# A two-helix minibinder on the surface of ClpS

The surface we will be looking at is a mostly helical patch, where methionines, valines and a proline lie among polar side chains, with a histidine at one end. It belongs to our target, the ATP-dependent Clp protease adapter protein ClpS from Cyanophyceae, and it was covered by a minibinder of 65 residues.

Here is the target: MAVDTIKSRSTSTVRKPAPRYRVLLHNDDFNSMEYVVESLMKVVPSLSMPQAVNVMMQAHVSEVGVVIVCAQEHAEFYCEGLKGKGLTSSIEPEE

And here is the starting binder: GRELRRKKREAAEALQRAMIAAEAFAAAKDEEGLRRGEAEVRKILKEFNDANRELLEWKRKYLNQ

Predicted starting complex, target first:
């Protein structure tokens, strides 16, 4: 279906800062820690290995770790990617 | 339980030291050092995962979790 209103320019041209979202990884006792770290690096290529290990450890110790903070569309993409790897992930507004 | 938690905690501390070393090699742009450091991180990550699995097996056996 073609949509004559495919582009609302109000948000992109208003110069409001885009809201930022945290991508969260929740604790996982079923997948190996190696698998979790590898999955983080595959889904979020900007993460180094030490960063991915720190995220996994944060989730392990404190039930939730912050993977990355980014624009909503990217956060949704990363969250779905992590879920596709069998991990438990969610997003929340930074603010 | 207590000994397994201690074993796991010690592996976590070793992992933290290995990650710091790997980051130092990366900052120095020492590619060979970084590869060795990341290999060490992966080795200790396996040890930590193994210790964690032992603890989970103990919890399953004694705590039905």
């Amino acid at each position: 279906m073609a949509v004559d209103t495919i582009k609302s320019r109000s948000t992109s041209t208003v110069r409001k800062p885009a809201p930022r979202y945290r991508v969260l990884l929740h604790n996982d006792d079923f997948n190996s820690m190696e698998y979790v770290v590898e999955s983080l690096m595959k889904v979020v290529p900007s993460l180094s290995m030490p960063q991915a290990v720190n995220v996994m450890m944060q989730a392990h110790v404190s039930e939730v770790g912050v993977v990355i903070v980014c624009a909503q569309e990217h956060a949704e993409f990363y969250c779905e990617g992590l879920k596709g790897k069998g991990l438990t992930s969610s997003i929340e507004p930074e603010e | 339980g207590r000994e397994l938690r201690r074993k796991k905690r010690e592996a976590a501390e070793a992992l933290q030291r290995a990650m710091i070393a790997a980051e130092a090699f990366a900052a120095a742009k020492d590619e060979e050092g970084l590869r060795r450091g990341e290999a060490e991180v992966r080795k200790i990550l396996k040890e930590f995962n193994d210790a964690n699995r032992e603890l989970l097996e103990w919890k399953r056996k004694y705590l039905n979790q």

Nobody measured binding in this work; every structure and every effect you will hear about was computed.

At the start, the binder's first helix set K8 against target H60, L15 against target V53, M19 against target P50 and V53, and E23 against that same proline. From the second helix, E38, V41 and R42 gathered around target M49, while L45, F48, N49 and N52 met target M33. Each mutant was made from the best design up to that point, which I will call the parent sequence. Edits always refer to the binder.

## Around target M49, P50 and V53

The first mutant combined K8I and M19I, and predicted affinity decreased. Binder K8 had rested against target H60 and hydrogen-bonded to it, whereas isoleucine, shorter and without a polar group, made no lasting contact. Binder I19 kept target P50 and V53 and added N54, while binder L45 lost target E34 and V37. The missing hydrogen bond was a plausible cost, but either edit could have contributed.

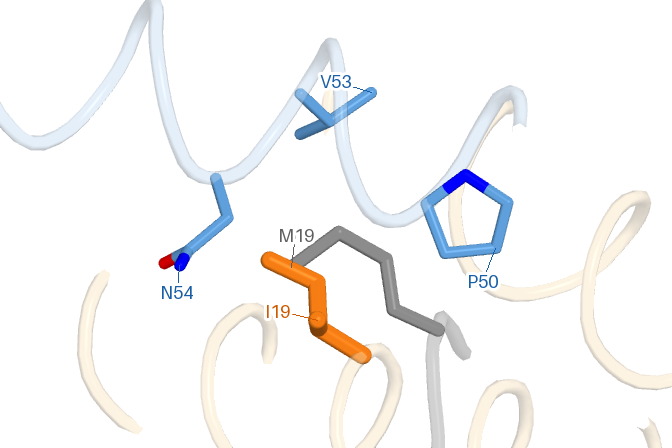
M19I beside target P50, V53 and N54, with the old side chain in gray, the new one in orange and the target's residues in blue. In every panel, a dashed line is a polar contact in that particular model; only those that persist from model to model count as bonds in the text.

With E38L and L45R, both on the second helix, the modelled interaction got much weaker. Binder E38 had touched target M49, and L45 had lain against target M33, E34 and V37. The model could not place this mutant reliably, so there were no new contacts to read. A charged arginine may have suited that largely greasy site poorly, though the pair could not establish it.

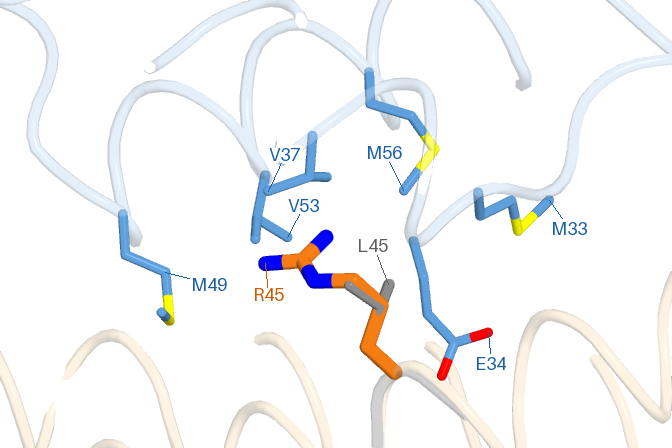
L45R laid onto the parent's pose, with target M33, E34, V37, M49, V53 and M56.

E38L was then made alone, and it was predicted to diminish binding sharply. Leucine might seem a natural partner for target M49, yet no trustworthy arrangement of the complex emerged. This edit was therefore enough to damage the starting sequence, for reasons the contacts did not reveal.

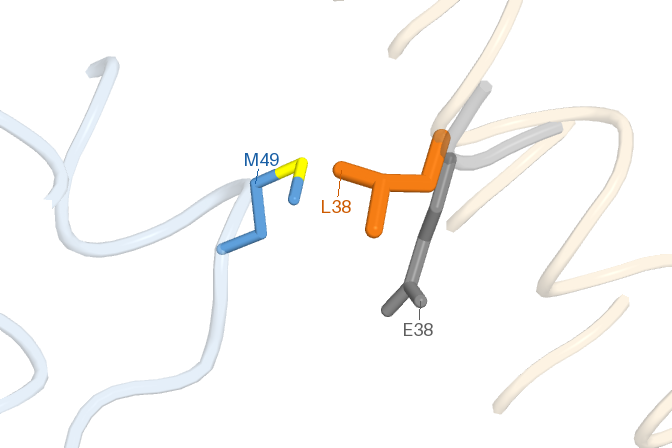
E38L laid onto the parent's pose, next to target M49.

Next came I20R on the first helix, and predicted affinity increased. Neither the isoleucine nor the arginine had a steady contact with ClpS. Perhaps a charge in place of a hydrophobic side chain away from the interface favored the modelled fold or orientation, but that is an inference. R20 was carried into the parent sequence.

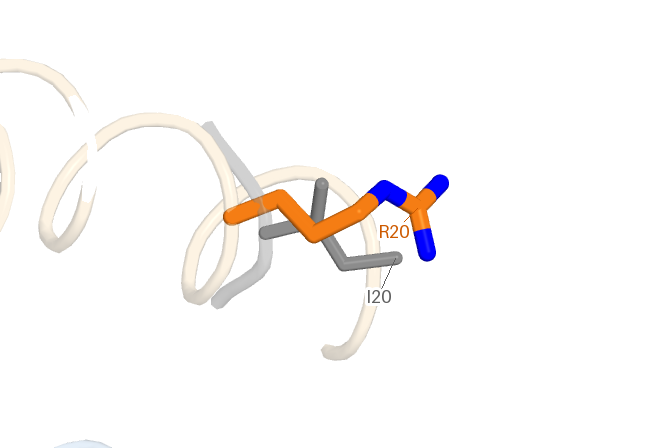
I20R, with no target residue close enough to be drawn.

On that new parent, E38L gave what was expected to be a far weaker binder. The glutamate had again been lying against target M49, and with leucine the binder's placement again became uncertain. R20 had not made the edit tolerable, and E38 stayed.

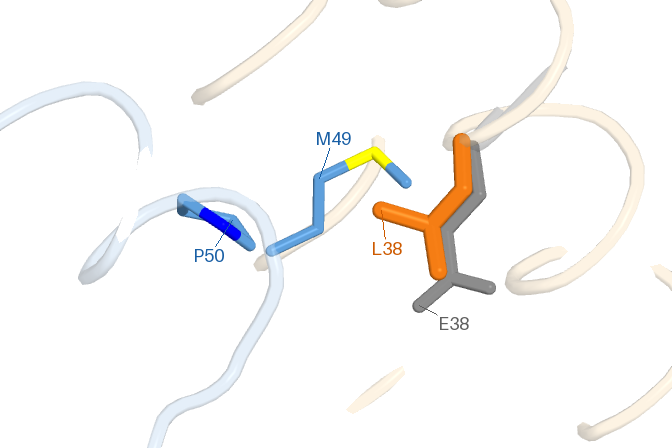
E38L overlaid on the parent's pose, near target M49 and P50.

M19V was predicted to boost binding. Valine kept the methionine's contacts with target P50 and V53. Around it, binder L15 reached target M57 and binder E23 formed a hydrogen bond to target N54, although binder K46 let go of target E34. My reading is that the smaller side chain let the first helix settle more favorably against ClpS. The parent sequence now carried V19 and R20.

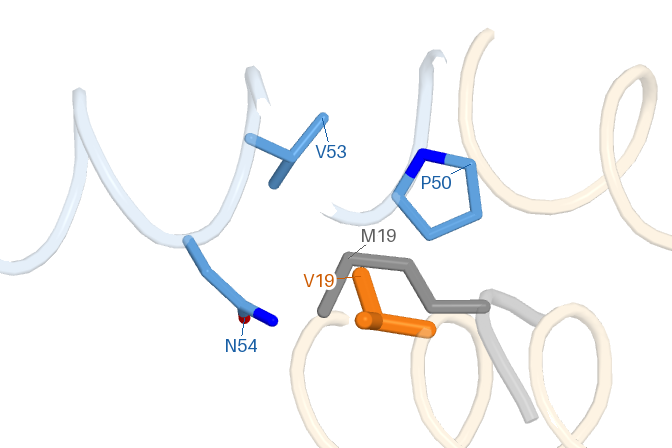
M19V with target P50, V53 and N54.

## The hydrophobic middle and its polar borders

When L45F was introduced, predicted affinity fell steeply. Phenylalanine retained the leucine's contacts with target M33, E34 and V37 and extended to V53 and M56. Elsewhere some contacts formed, but binder E23 lost its hydrogen bond to target N54, binder F48 left target H60, and binder N49 left target S32. The larger ring may have shifted the binder on the surface. Notice that a side chain could touch more of the target while the design fared worse.

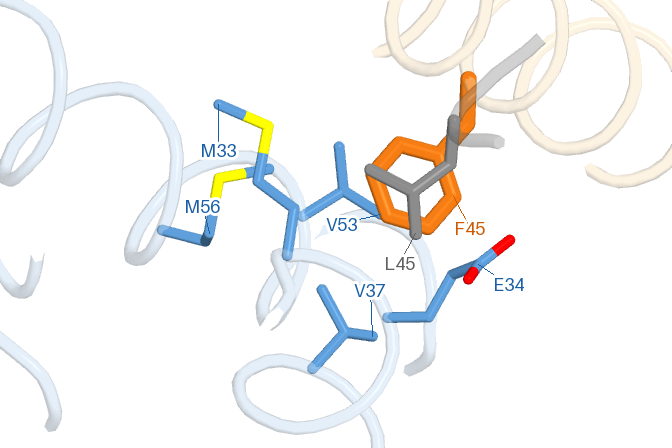
L45F among target M33, E34, V37, V53 and M56.

The mutant with L15F and E38M was, by the model, much less likely to bind. Binder L15 had sat against target V53 and M57, and E38 against target M49, but the new side chains could not be located with confidence. Crowding by the ring and loss of the glutamate were both candidates, and this mutant did not separate them.

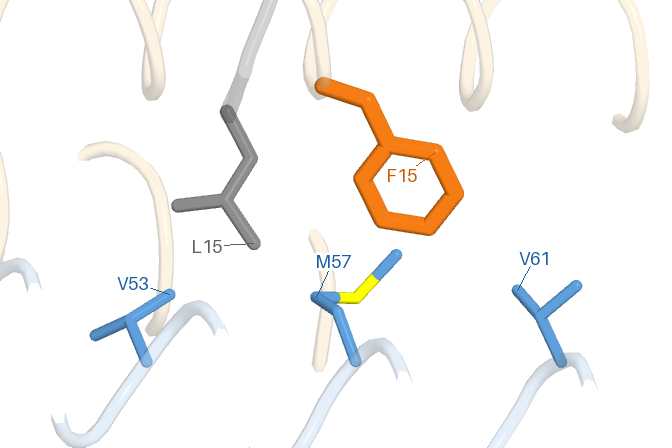
L15F laid onto the parent's pose, with target V53, M57 and V61.

Pairing N49L with L56Y made the modelled interaction far weaker. In this parent, binder N49 touched target S32, M33 and E34 and hydrogen-bonded to the backbone of M33. Leucine stayed beside the last two, but its side chain could not make that bond. Tyrosine at binder position 56 gave up the leucine's contact with target D29, and the bond from binder E23 to target N54 also went. Both edited sites lost something, so neither could take all the blame.

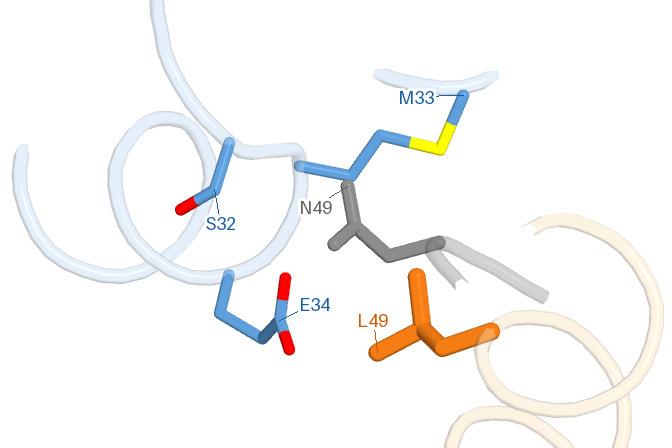
N49L beside target S32, M33 and E34.

E23R together with L56F brought a large decrease in predicted affinity. Arginine leaned on target P50 and lacked the glutamate's hydrogen bond to target N54, while phenylalanine did not hold the contact with target D29. Binder R53 also lost its hydrogen bonds to the backbone of target F30 and N31. Polar links had gone from both helices, which may explain the result without telling us which edit mattered more.

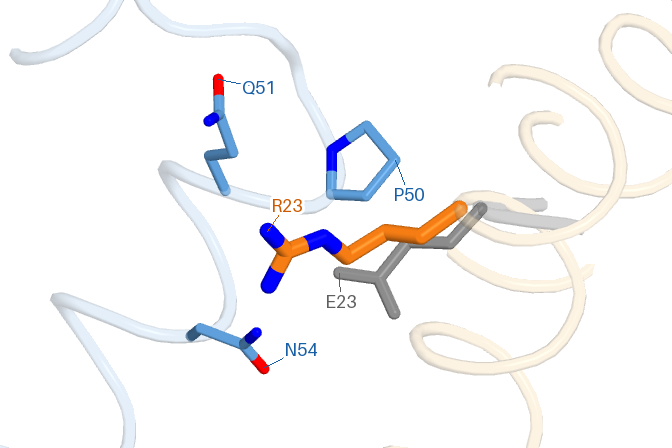
E23R near target P50, Q51 and N54.

## From target H60 across to N54

The single edit K8L was predicted to diminish binding greatly. Lysine had both lain against target H60 and hydrogen-bonded to it, and leucine found no steady partner. Binder R53 also lost its bond to the backbone of target N31. Taken with the earlier isoleucine at position 8, this suggested that the site needed lysine's reach and polar tip.

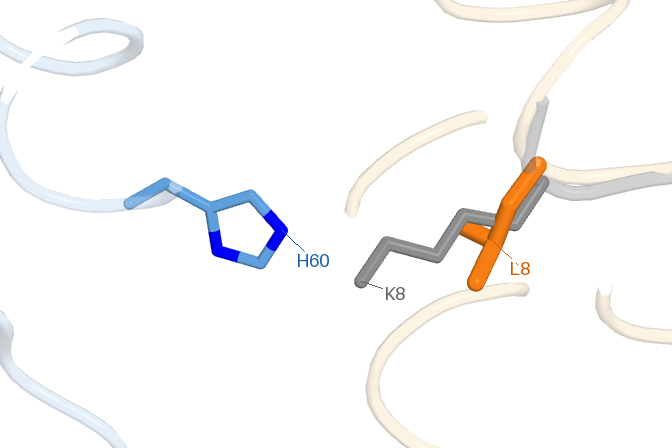
K8L and target H60.

A mutant carrying E23D and L45F was expected to be a much weaker binder. Aspartate, one methylene shorter than glutamate, lost the hydrogen bond to target N54 and only grazed target Q51. Phenylalanine again spread to target V53 and M56, and binder V19 lost its hold on V53. Since L45F had been very costly alone, the aspartate's own share remained unknown.

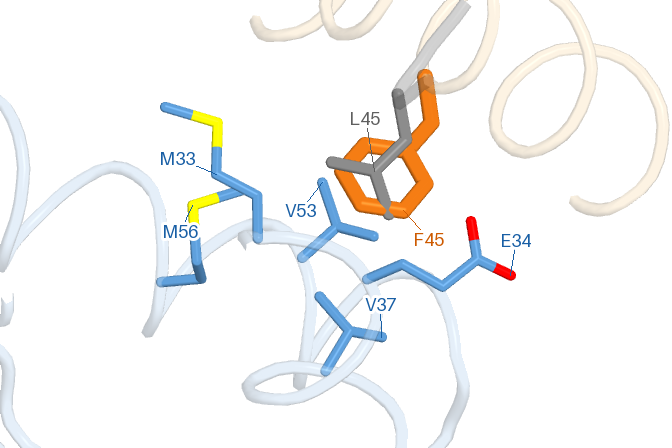
L45F surrounded by target M33, E34, V37, V53 and M56.

With the neighboring edits A22V and E23W, the modelled interaction weakened greatly. Binder A22 had just brushed target P50, and E23 had supplied the bond to target N54. No dependable complex was predicted, so I can only suggest that the added bulk, or the loss of the carboxylate, suited this end of the patch badly.

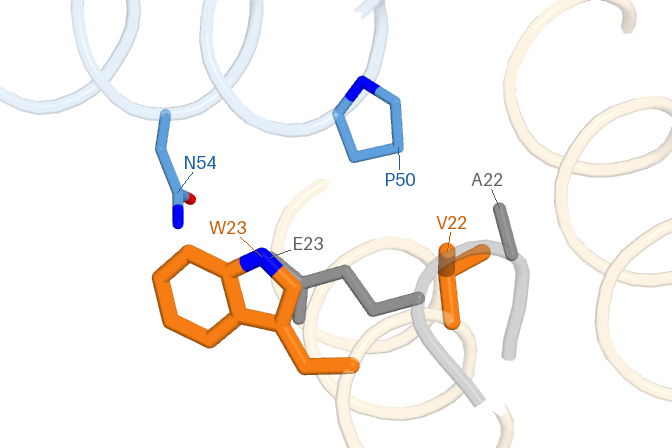
E23W and A22V with target P50 and N54.

V19I added just one methylene, and predicted affinity dropped sharply. Where valine had touched target P50 and V53, isoleucine touched V53 and N54. Binder E23 lost its bond to that asparagine, and binder L45 moved from target E34 and V37 toward V53. With both methionine and isoleucine faring worse than valine, position 19 appeared to favor a compact side chain.

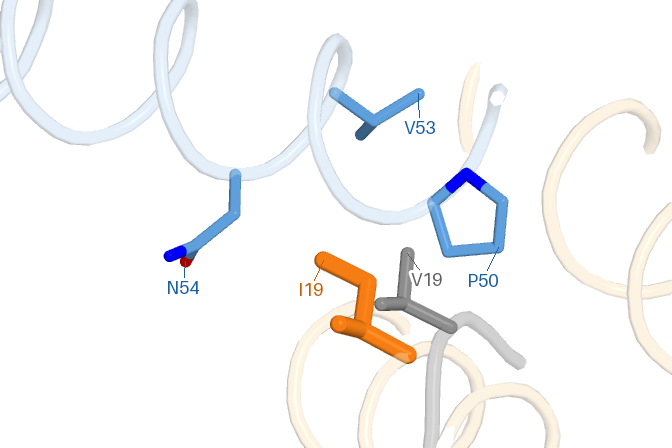
V19I beside target P50, V53 and N54.

F48W left the binder far less likely to bind, by the model. Tryptophan kept the phenylalanine's contacts with target M33, M57 and H60 and added M56. Farther along the helix, however, binder N49 lost target S32 and binder L56 lost target D29. As at position 45, a bigger side chain may have gained local contact by displacing its neighbors.

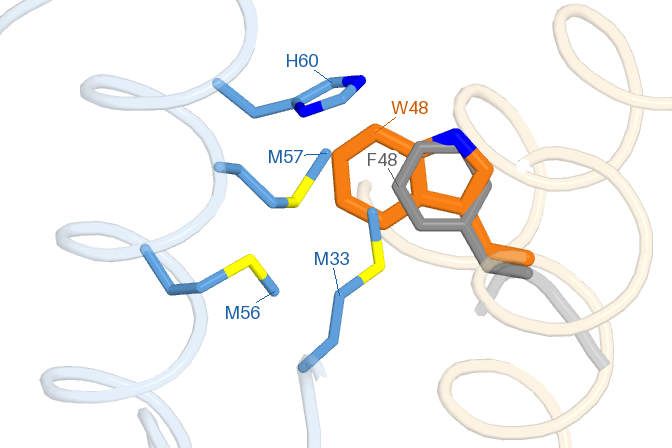
F48W among target M33, M56, M57 and H60.

## Along the second helix, from target M49 to M33

E38L and I44R were made together, and the modelled interaction got stronger. Leucine kept the glutamate's contact with target M49 and also reached P50, a reasonable hydrophobic match. Binder position 44 had no steady contact with ClpS before or after.

Recall that E38L alone had twice been very costly. Perhaps removing a hydrophobic side chain at 44 offset adding one at 38, keeping a single clear binding face on the helix. But those earlier mutants also lacked V19, and I44R was never tried alone, so the credit could not be assigned. Both edits entered the parent sequence.

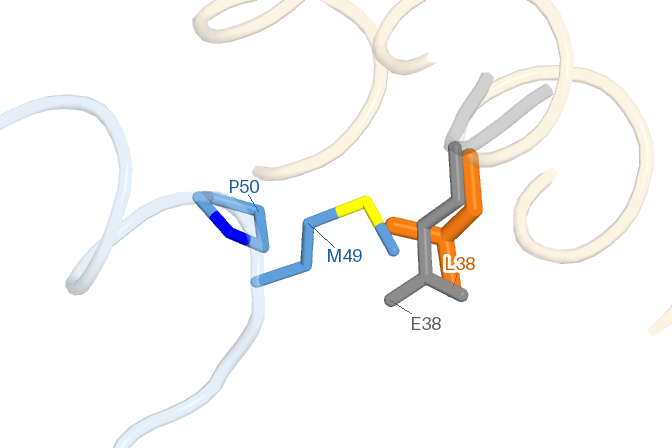
E38L with target M49 and P50.

The combination of A22I and N49Y was predicted to diminish binding severely. Binder A22 had only skimmed target P50, while N49 by now hydrogen-bonded to target E34 as well as to the backbone of target M33. Both replacements were bulkier, and the model settled on no reliable placement from which to judge them.

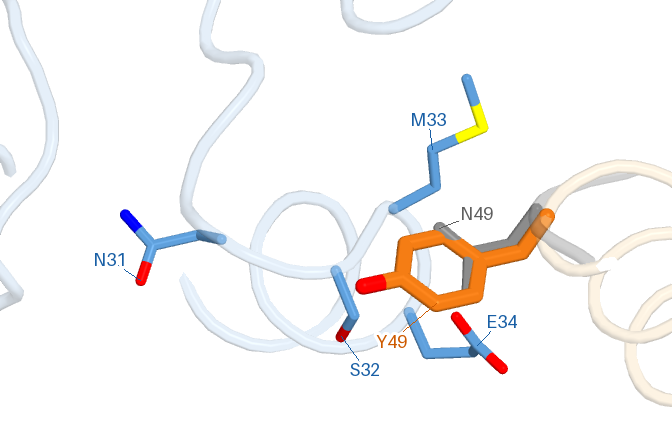
N49Y laid onto the parent's pose, with target N31, S32, M33 and E34.

N49Y on its own was expected to make a much weaker binder. This time the contacts could be read: tyrosine lay against target S32 and M33, but it lost touch with target E34 and made none of the asparagine's hydrogen bonds. Leucine had also lacked the backbone bond, which pointed to a need for a small amide here.

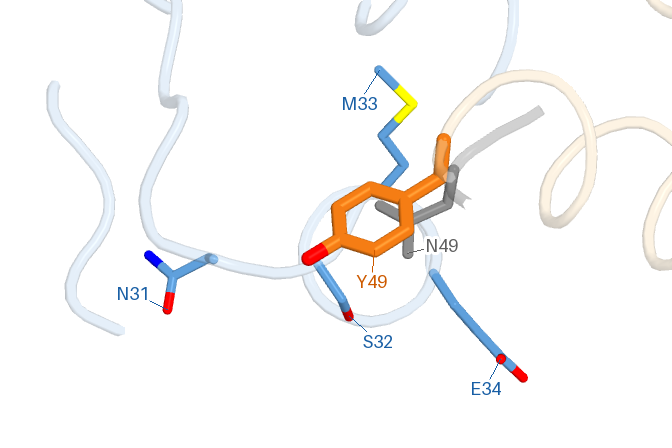
N49Y beside target N31, S32, M33 and E34.

## The interface as a whole

The best design overall carried M19V, I20R, E38L and I44R. It was expected to be a far stronger binder than the start, and its interface was predicted with confidence.

Here is its sequence: GRELRRKKREAAEALQRAVRAAEAFAAAKDEEGLRRGLAEVRKRLKEFNDANRELLEWKRKYLNQ

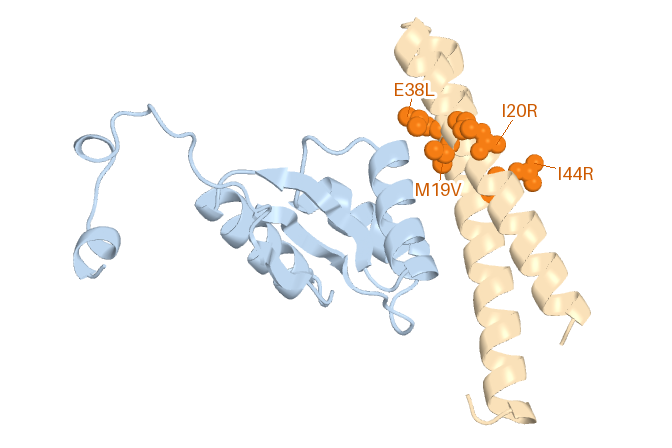
The whole final complex, with the target in pale blue, the binder in pale orange and the side chains that differ from the start as orange spheres.

So what did this target want from a binder? In the middle, the predictions favored hydrophobic side chains of the appropriate size: binder L15 on target V53 and M57, a compact V19 on target P50 and V53, L45 on target M33 and V37, and F48 on target M33, M57 and H60. Around them, they favored polar side chains able to hydrogen-bond, most clearly binder K8 to target H60 and binder N49 to target E34 and the M33 backbone. The best design also linked binder E23 to target N54 and binder R53 to the backbone of target F30 and N31, though no single edit tested either.

Away from the interface, the predictions favored arginine over isoleucine at binder position 20. Leucine at 38, facing target M49 and P50, was favored only in a design that also had V19 and R44. What they advised against was enlarging binder V19, L45 or F48, and trading the hydrogen bonds of K8 or N49 for greasy or aromatic side chains.